A tyrosine on a short helix sits in the middle of this binding site, with aromatic and acidic neighbours beside it and a set of loops nearby. It belongs to a BRA-3-like lectin from the sea urchin Diadema antillarum, and the binder is a nanobody. All structures and binding effects here come from computation, not from experiment.

Target sequence: MSTTTWYEAFDFCDTLPPVQIGLEYRYPSLLVFESFVEFDFFVNEIASNNSSPSDSYWLNCNDLAVEGEWICLVDREGNTTQFRNWRTGEPNNWHNGVDGQDCGRSWYETFEYDDLFCDNNGKVKPACHVRVSP

Starting nanobody: EVQLVESGGGQVETGGSLRLSCQASGSLSSFIFMAWFRQRPGKEREFVATIKMGNGGTTYGSSVKGRFTISRDNAKSTVYLQMNSLKPEDTAVYYCYAFKYGGYSWGQGTQVTVSS

Folding the sequences together gives this model.
């Protein structure tokens, strides 16, 4: 997958077909973690085997509605998580006097959270996940 | 479920202009952002423009920046895409998109054809 804007990454994941989990179908959405266990599994089992150290991934986290108030969605139904794994000093909302960096991404090598302009293209790849518990 | 109805597509010569409209069935203030995407023949859907409903902030895809302008009219529950200096490469089906936490909607799409 090539790099995208956050908007393109979100749309890409929302168009993916459902995945069967047991007797249920679950719909993919943009990558997000609900716990350190999930984050740790991604870093150590998924990213280390399938990604380069320079890869960065969009997260299903943004403060688009209210600057500084971050929301992280865990599914297509609007459920959220309070789990956060920001890099030290993030989010820093770096901007040129306009509304700041509103979208979350994984940072290179560590995959901790960093903020970036949602329309940035050329740095961040899409990644999708499927929630396995309600 | 919010309904989005696009209009304003059609044929135009290279260098011409069109304005697309997207009317929502509810208040625009209920959305986090609204956007335009397009799908050119044989290509994946791509980002064109977005407008944040809270502060009116806009962003544009690199291929349309400087030529296209997204705007809104809250009283009419409508978002617009003003397309100027059109090129044959802008020929596509244009889709309106509206996002809020807990849901999103796509319009049906409107065809824009730019002749040489």
């Amino acid at each position: 997958m090539s790099t995208t804007t956050w908007y393109e990454a979100f749309d890409f994941c929302d168009t993916l077909p459902p995945v069967q989990i047991g007797l249920e179908y679950r719909y993919p959405s943009l990558l997000v973690f609900e716990s350190f266990v999930e984050f740790d599994f991604f870093v150590n089992e998924i990213a280390s085997n399938n990604s380069s150290p320079s890869d960065s991934y969009w997260l299903n986290c943004n403060d688009l509605a209210v600057e500084g108030e971050w929301i992280c969605l865990v599914d297509r139904e609007g459920n959220t998580t309070q789990f956060r794994n920001w890099r030290t000093g993030e989010p820093n909302n770096w901007h040129n006097g306009v509304d700041g960096q509103d979208c979350g991404r994984s940072w290179y090598e560590t995959f901790e959270y960093d903020d970036l302009f949602c329309d940035n293209n050329g740095k961040v790849k899409p990644a999708c996940h499927v929630r396995v518990s309600p | 479920e919010v309904q989005l109805v696009e209009s304003g597509g059609g044929q135009v010569e290279t260098g011409g202009s069109l304005r697309l409209s997207c009317q929502a069935s509810g208040s625009l203030s209920s959305f986090i952002f609204m956007a335009w995407f397009r799908q050119r023949p044989g290509k994946e859907r791509e980002f064109v423009a977005t407008i944040k409903m809270g502060n009116g902030g806009t962003t544009y895809g690199s291929s349309v920046k400087g030529r296209f302008t997204i705007s809104r009219d809250n009283a009419k529950s409508t978002v617009y895409l003003q397309m100027n200096s059109l090129k044959p490469e802008d020929t596509a089906v244009y889709y309106c998109y509206a996002f809020k936490y807990g849901g999103y909607s796509w319009g049906q799409g409107t065809q824009v054809t730019v002749s040489s």

Numbering runs sequentially along each chain and follows no antibody scheme. That central tyrosine is the target's Y7. Every change is made in the nanobody, and each variant is built on, and compared with, the best design so far.

What happens when N55→L, T59→I and F99→E come together? In CDR2, N55 hydrogen-bonds to the target's D99 and T59 rests against its D119. In CDR3, F99 lies against the target's F10.

Result: The trio is predicted to be very harmful, and no reliable binding pose emerges. Losing a hydrogen bond could matter, as could replacing an aromatic contact with a charge, but the effects cannot be separated.

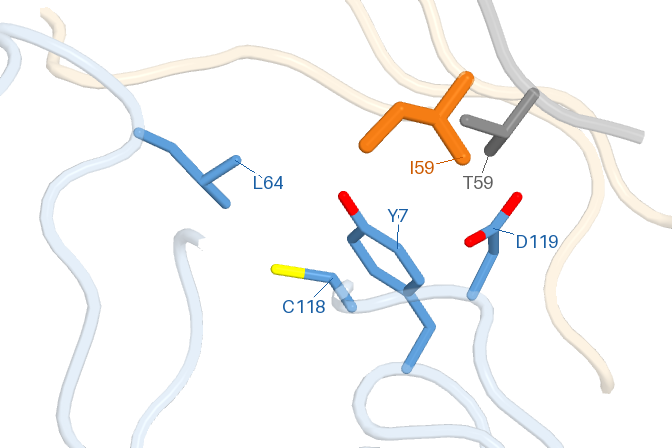
T59→I near the target's Y7, L64 and D119, with the old side chain gray, the new one orange and target residues blue. Only one of the repeated predictions is pictured each time, with dashes for its possible hydrogen bonds; a bond that most other predictions lack is treated as absent in the text.

How about F33→W with G102→D? F33, in CDR1, nestles among the target's W6, Y7 and L64, while G102, in CDR3, only grazes the target loop of R76, E77 and G78.

Result: This pair is predicted to be harmful, and the nanobody's placement becomes uncertain. Tryptophan may be too bulky for its niche, or aspartate may be unwelcome near the target's E77.

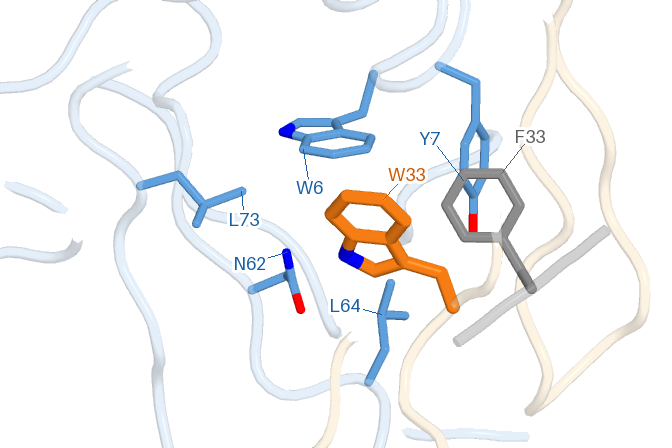
F33→W among the target's W6, Y7 and L64.

What do Y97→F and Y104→R do in CDR3? Y97 just brushes the target's F10, and Y104 leans on its D14.

Result: The combination is predicted to be helpful, and both changes carry forward. R104 forms a salt bridge with the target's D14 and lies along its F10 and R76. F97 sits more firmly against F10, though the nanobody's Y101 loses its packing with the target's N62. The new charge pairing is a plausible source of the gain, but neither change is tested alone.

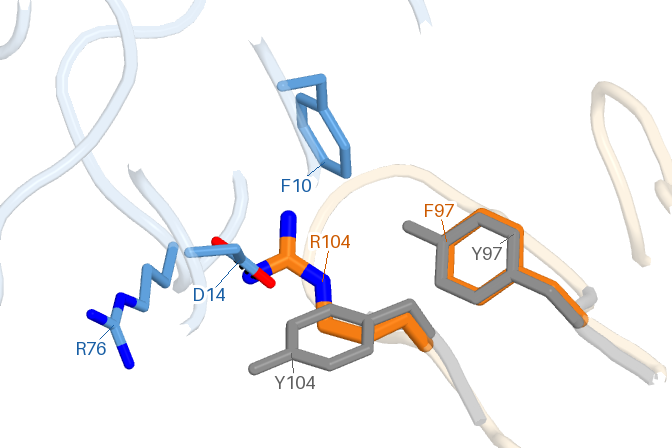
Y104→R and Y97→F with the target's F10, D14 and R76.

Next, what about I32→L and G102→R? I32, in CDR1, covers the target's L64 and A65, and G102 still skims the loop around R76.

Result: A strongly harmful effect is predicted, with no dependable pose. Leucine branches differently and may fit less well, or the long, positive arginine may conflict with the target's R76.

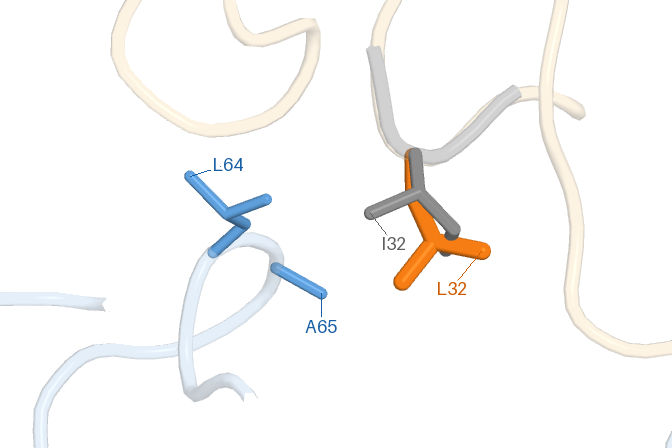
I32→L beside the target's L64 and A65.

What does T59→R do on its own? The threonine touches the target's acidic D119.

Result: Arginine is predicted to be helpful here and joins the best design so far. It forms salt bridges with the target's D99 and D119 and reaches F117, while the nanobody's K52 gives up its own bridge to D99. A long, positive side chain seems to suit this acidic patch.

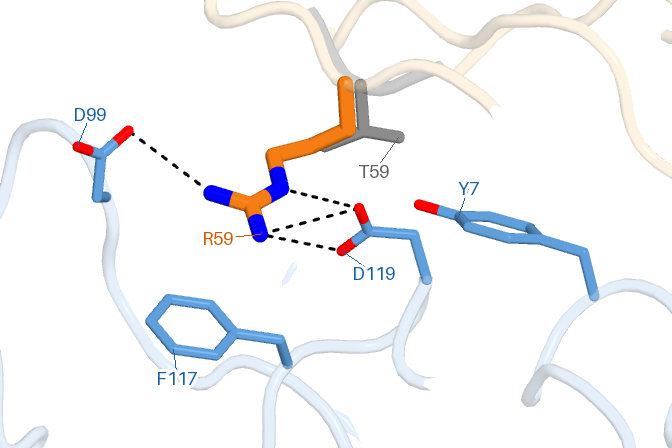
T59→R with the target's D99, F117 and D119.

How does T50→I fare? This CDR2 threonine sits directly against the target's Y7.

Result: The change is predicted to be very harmful. Isoleucine still touches Y7, so the contacts do not explain the loss. The space may be too tight for a larger side chain, or the hydroxyl may matter.

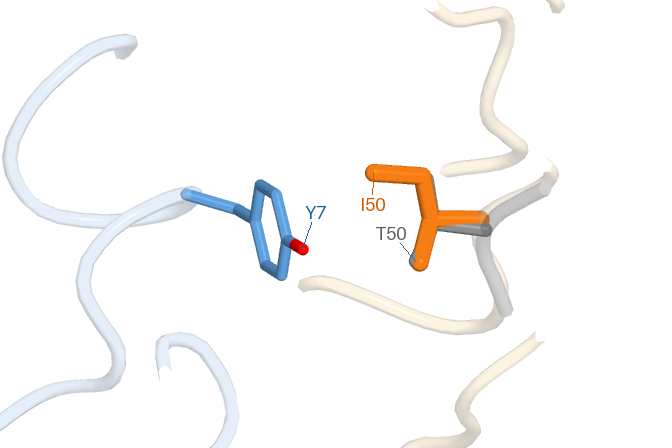
T50→I against the target's Y7.

What follows from R59→T together with Y101→N? R59 holds the salt bridges just described. The nanobody's Y101, in CDR3, lies across the target's A65, I71 and L73 and makes a backbone hydrogen bond with G78.

Result: The prediction is that this pair is very harmful. T59 keeps only a contact with the target's D119, and N101 hardly reaches I71, L73 or G78. K52 regains its bridge to the target's D99, but the variant probably suffers both from losing arginine's charge and from uncovering a hydrophobic patch.

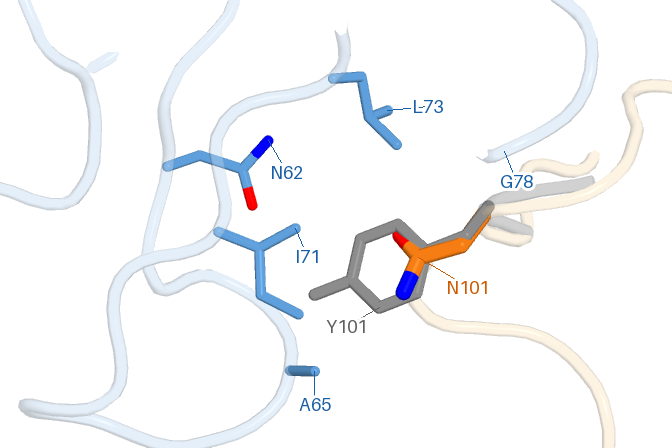
Y101→N near the target's A65, I71, L73 and G78.

What about G102→S alone? The glycine has only glancing contact with the target's R76, E77 and G78.

Result: Serine is predicted to be helpful and is kept. Its contact is just as faint. Elsewhere, K52 recovers its salt bridge to the target's D99, and the nanobody's F99 loses touch with the target's L73. The cause is unclear, though a side chain here may steady CDR3.

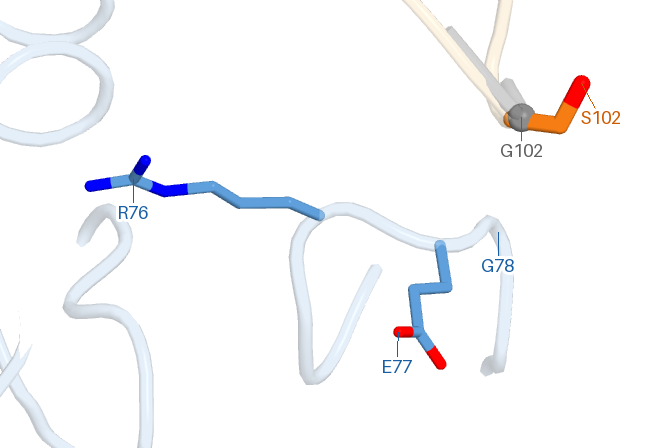
G102→S beside the target's R76, E77 and G78.

How do T50→L, F97→K and Y101→W work as a set? They touch, respectively, the target's Y7, its F10, and its I71, L73 and G78.

Result: Together they are predicted to be very harmful, leaving no trustworthy pose. Two contact residues grow and a charge replaces a ring beside the target's F10, so any of the three could be responsible.

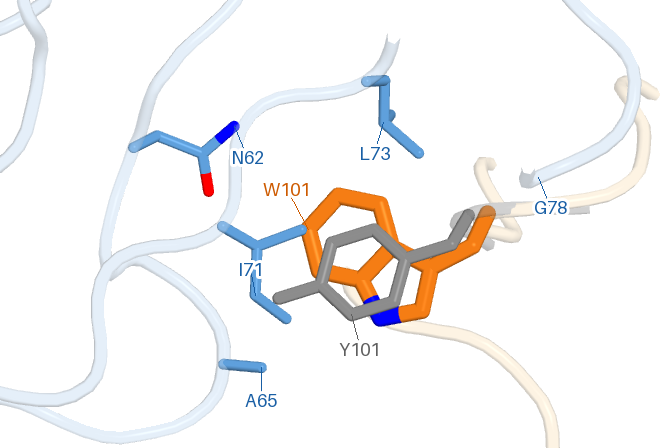
Y101→W near the target's I71, L73 and G78.

And K52→L, F97→Y and G103→E? K52, in CDR2, touches the target's L64 and forms salt bridges with its D99 and D102. F97 contacts the target's F10, and G103 grazes its R76.

Result: This set is predicted to be helpful, and all three changes carry forward. L52 loses the salt bridges but fits against the target's L64 and Q101. That glutamine also gains a hydrogen bond from the backbone of the nanobody's G57 and a contact with R59. The nanobody's F99 now reaches the target's W6, while its F37 lets go of D11. Y97 and E103 make only faint contact. Closer packing around the target's Q101 may explain the gain, though no single change can be credited.

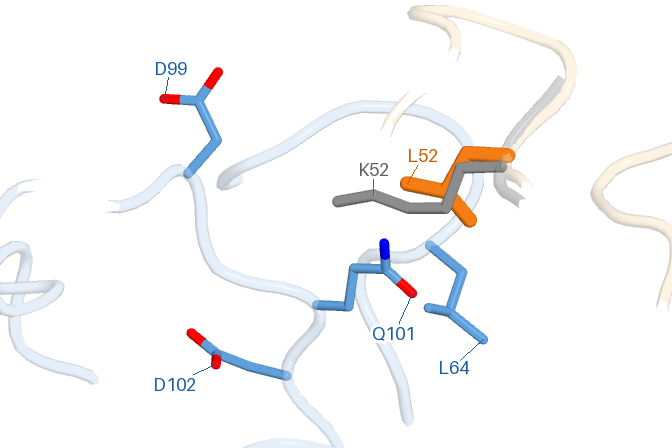
K52→L with the target's L64, D99, Q101 and D102.

Does S102→Q make a difference? The serine sits at the fringe of the target's R76, E77 and G78.

Result: Glutamine is predicted to be harmless but no real improvement, so serine stays. It adds a contact with the target's E77, which apparently counts for little.

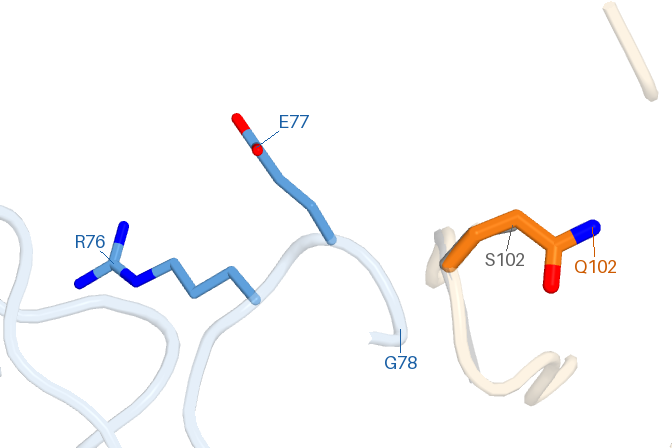
S102→Q beside the target's R76, E77 and G78.

What comes of I32→M with Y101→F? I32 meets the target's L64 and A65, and Y101 meets its I71, L73 and G78.

Result: Conservative as they look, these changes are predicted to be very harmful, and the pose is no longer reliable. The branched shape of isoleucine or the hydroxyl of tyrosine may be needed, or both.

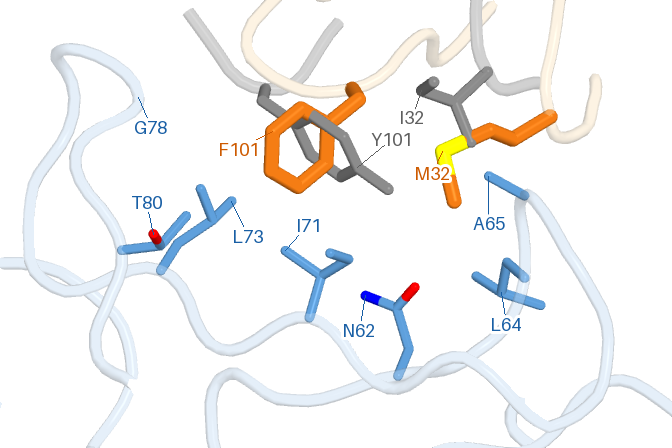
Y101→F and I32→M near the target's L64, A65, I71 and L73.

How does T50→I behave in the current design? The threonine still rests on the target's Y7, now with L52 nearby.

Result: Again it is predicted to be harmful, though less severely. I50 keeps the Y7 contact, but F33 loses the target's W6 and G57 loses its hydrogen bond to the target's Q101. The extra bulk may nudge neighbouring residues out of place.

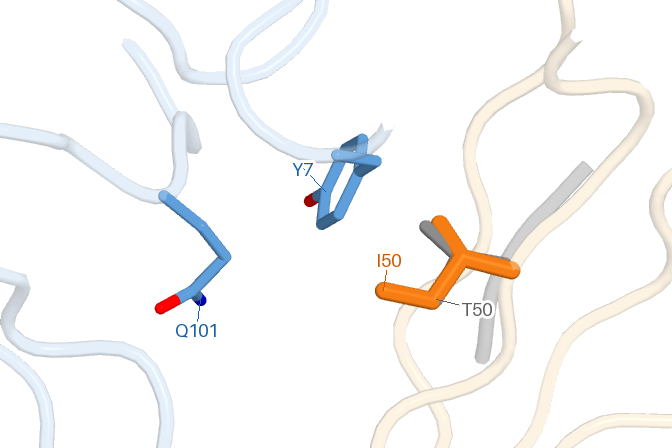
T50→I with the target's Y7 and Q101.

What if F33→I and F99→I are combined? Both rings touch the target's W6, with F33 also on Y7 and L64, and F99 on F10.

Result: A very harmful effect is predicted. The nanobody moves to a different pose, with I33 against the target's T110 and I99 against its F36 and E112. This suggests that at least one ring is needed to hold the original site.

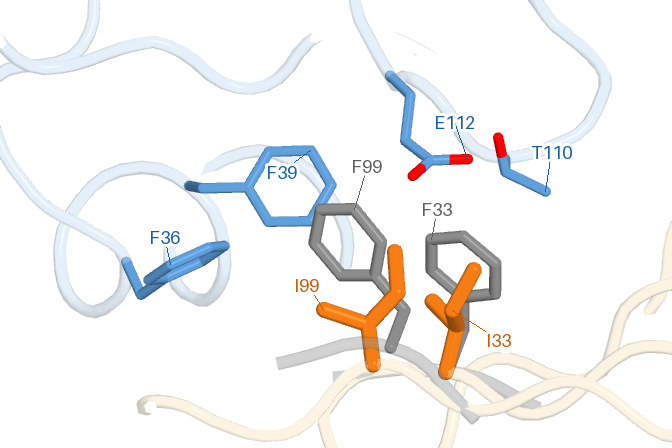
F99→I and F33→I near the target's F36, T110 and E112, with the old binder laid onto the new pose.

What about F33→W, G57→P and R104→Y? F33 sits in its niche by the target's W6, and G57 bonds to the target's Q101. R104 pairs with the target's D14, contacts F10 and R76, and hydrogen-bonds to the R76 backbone.

Result: The three are predicted to be very harmful, and no clear pose survives. Tryptophan adds bulk, proline has no backbone NH to donate and tyrosine cannot form the salt bridge, so each is a suspect.

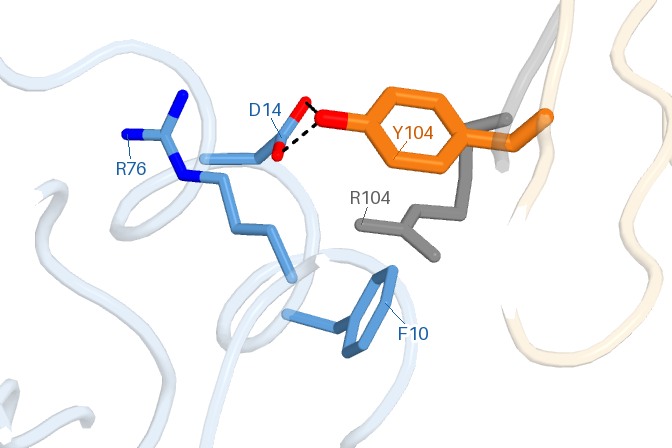
R104→Y with the target's F10, D14 and R76.

The best design overall is the one completed by K52→L, F97→Y and G103→E. It differs from the start by K52→L, T59→R, G102→S, G103→E and Y104→R. It is predicted to bind far better, with a confidently modelled interface.

Final nanobody: EVQLVESGGGQVETGGSLRLSCQASGSLSSFIFMAWFRQRPGKEREFVATILMGNGGTRYGSSVKGRFTISRDNAKSTVYLQMNSLKPEDTAVYYCYAFKYSERSWGQGTQVTVSS

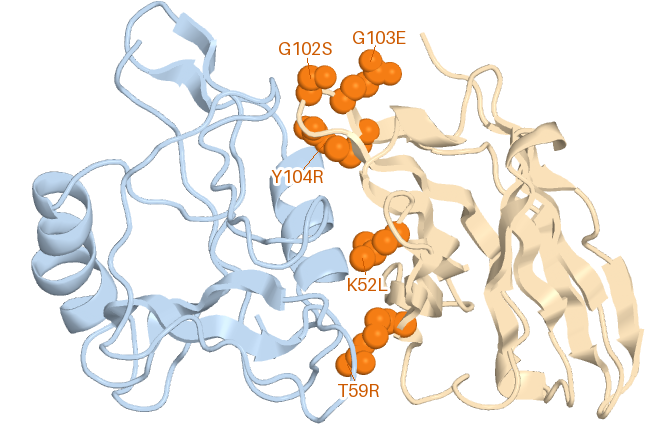
The final complex, with the target pale blue, the nanobody pale orange and the side chains that differ from the start as orange spheres.

So what does this target want? The predictions favor an aromatic core, with the nanobody's F33, F37, F47 and F99 gathered around the target's W6, Y7 and F10, and a small threonine at position 50 against Y7. Around that core, they favor the nanobody's I32 and L52 on the target's L64, G57 bonded to the target's Q101, and Y101 over the target's I71 and L73. Arginines suit the acidic rim: the nanobody's R59 pairs with the target's D119, R104 with D14, and the framework's R45 with D11. Nanobody position 102 accepts a neutral polar residue, serine or glutamine.

The clearest thing to avoid is isoleucine at position 50. Every variant that alters the nanobody's I32, F33, F99 or Y101, or puts a charge at position 102, is also predicted to be harmful, although those changes always come with others and their individual costs remain uncertain.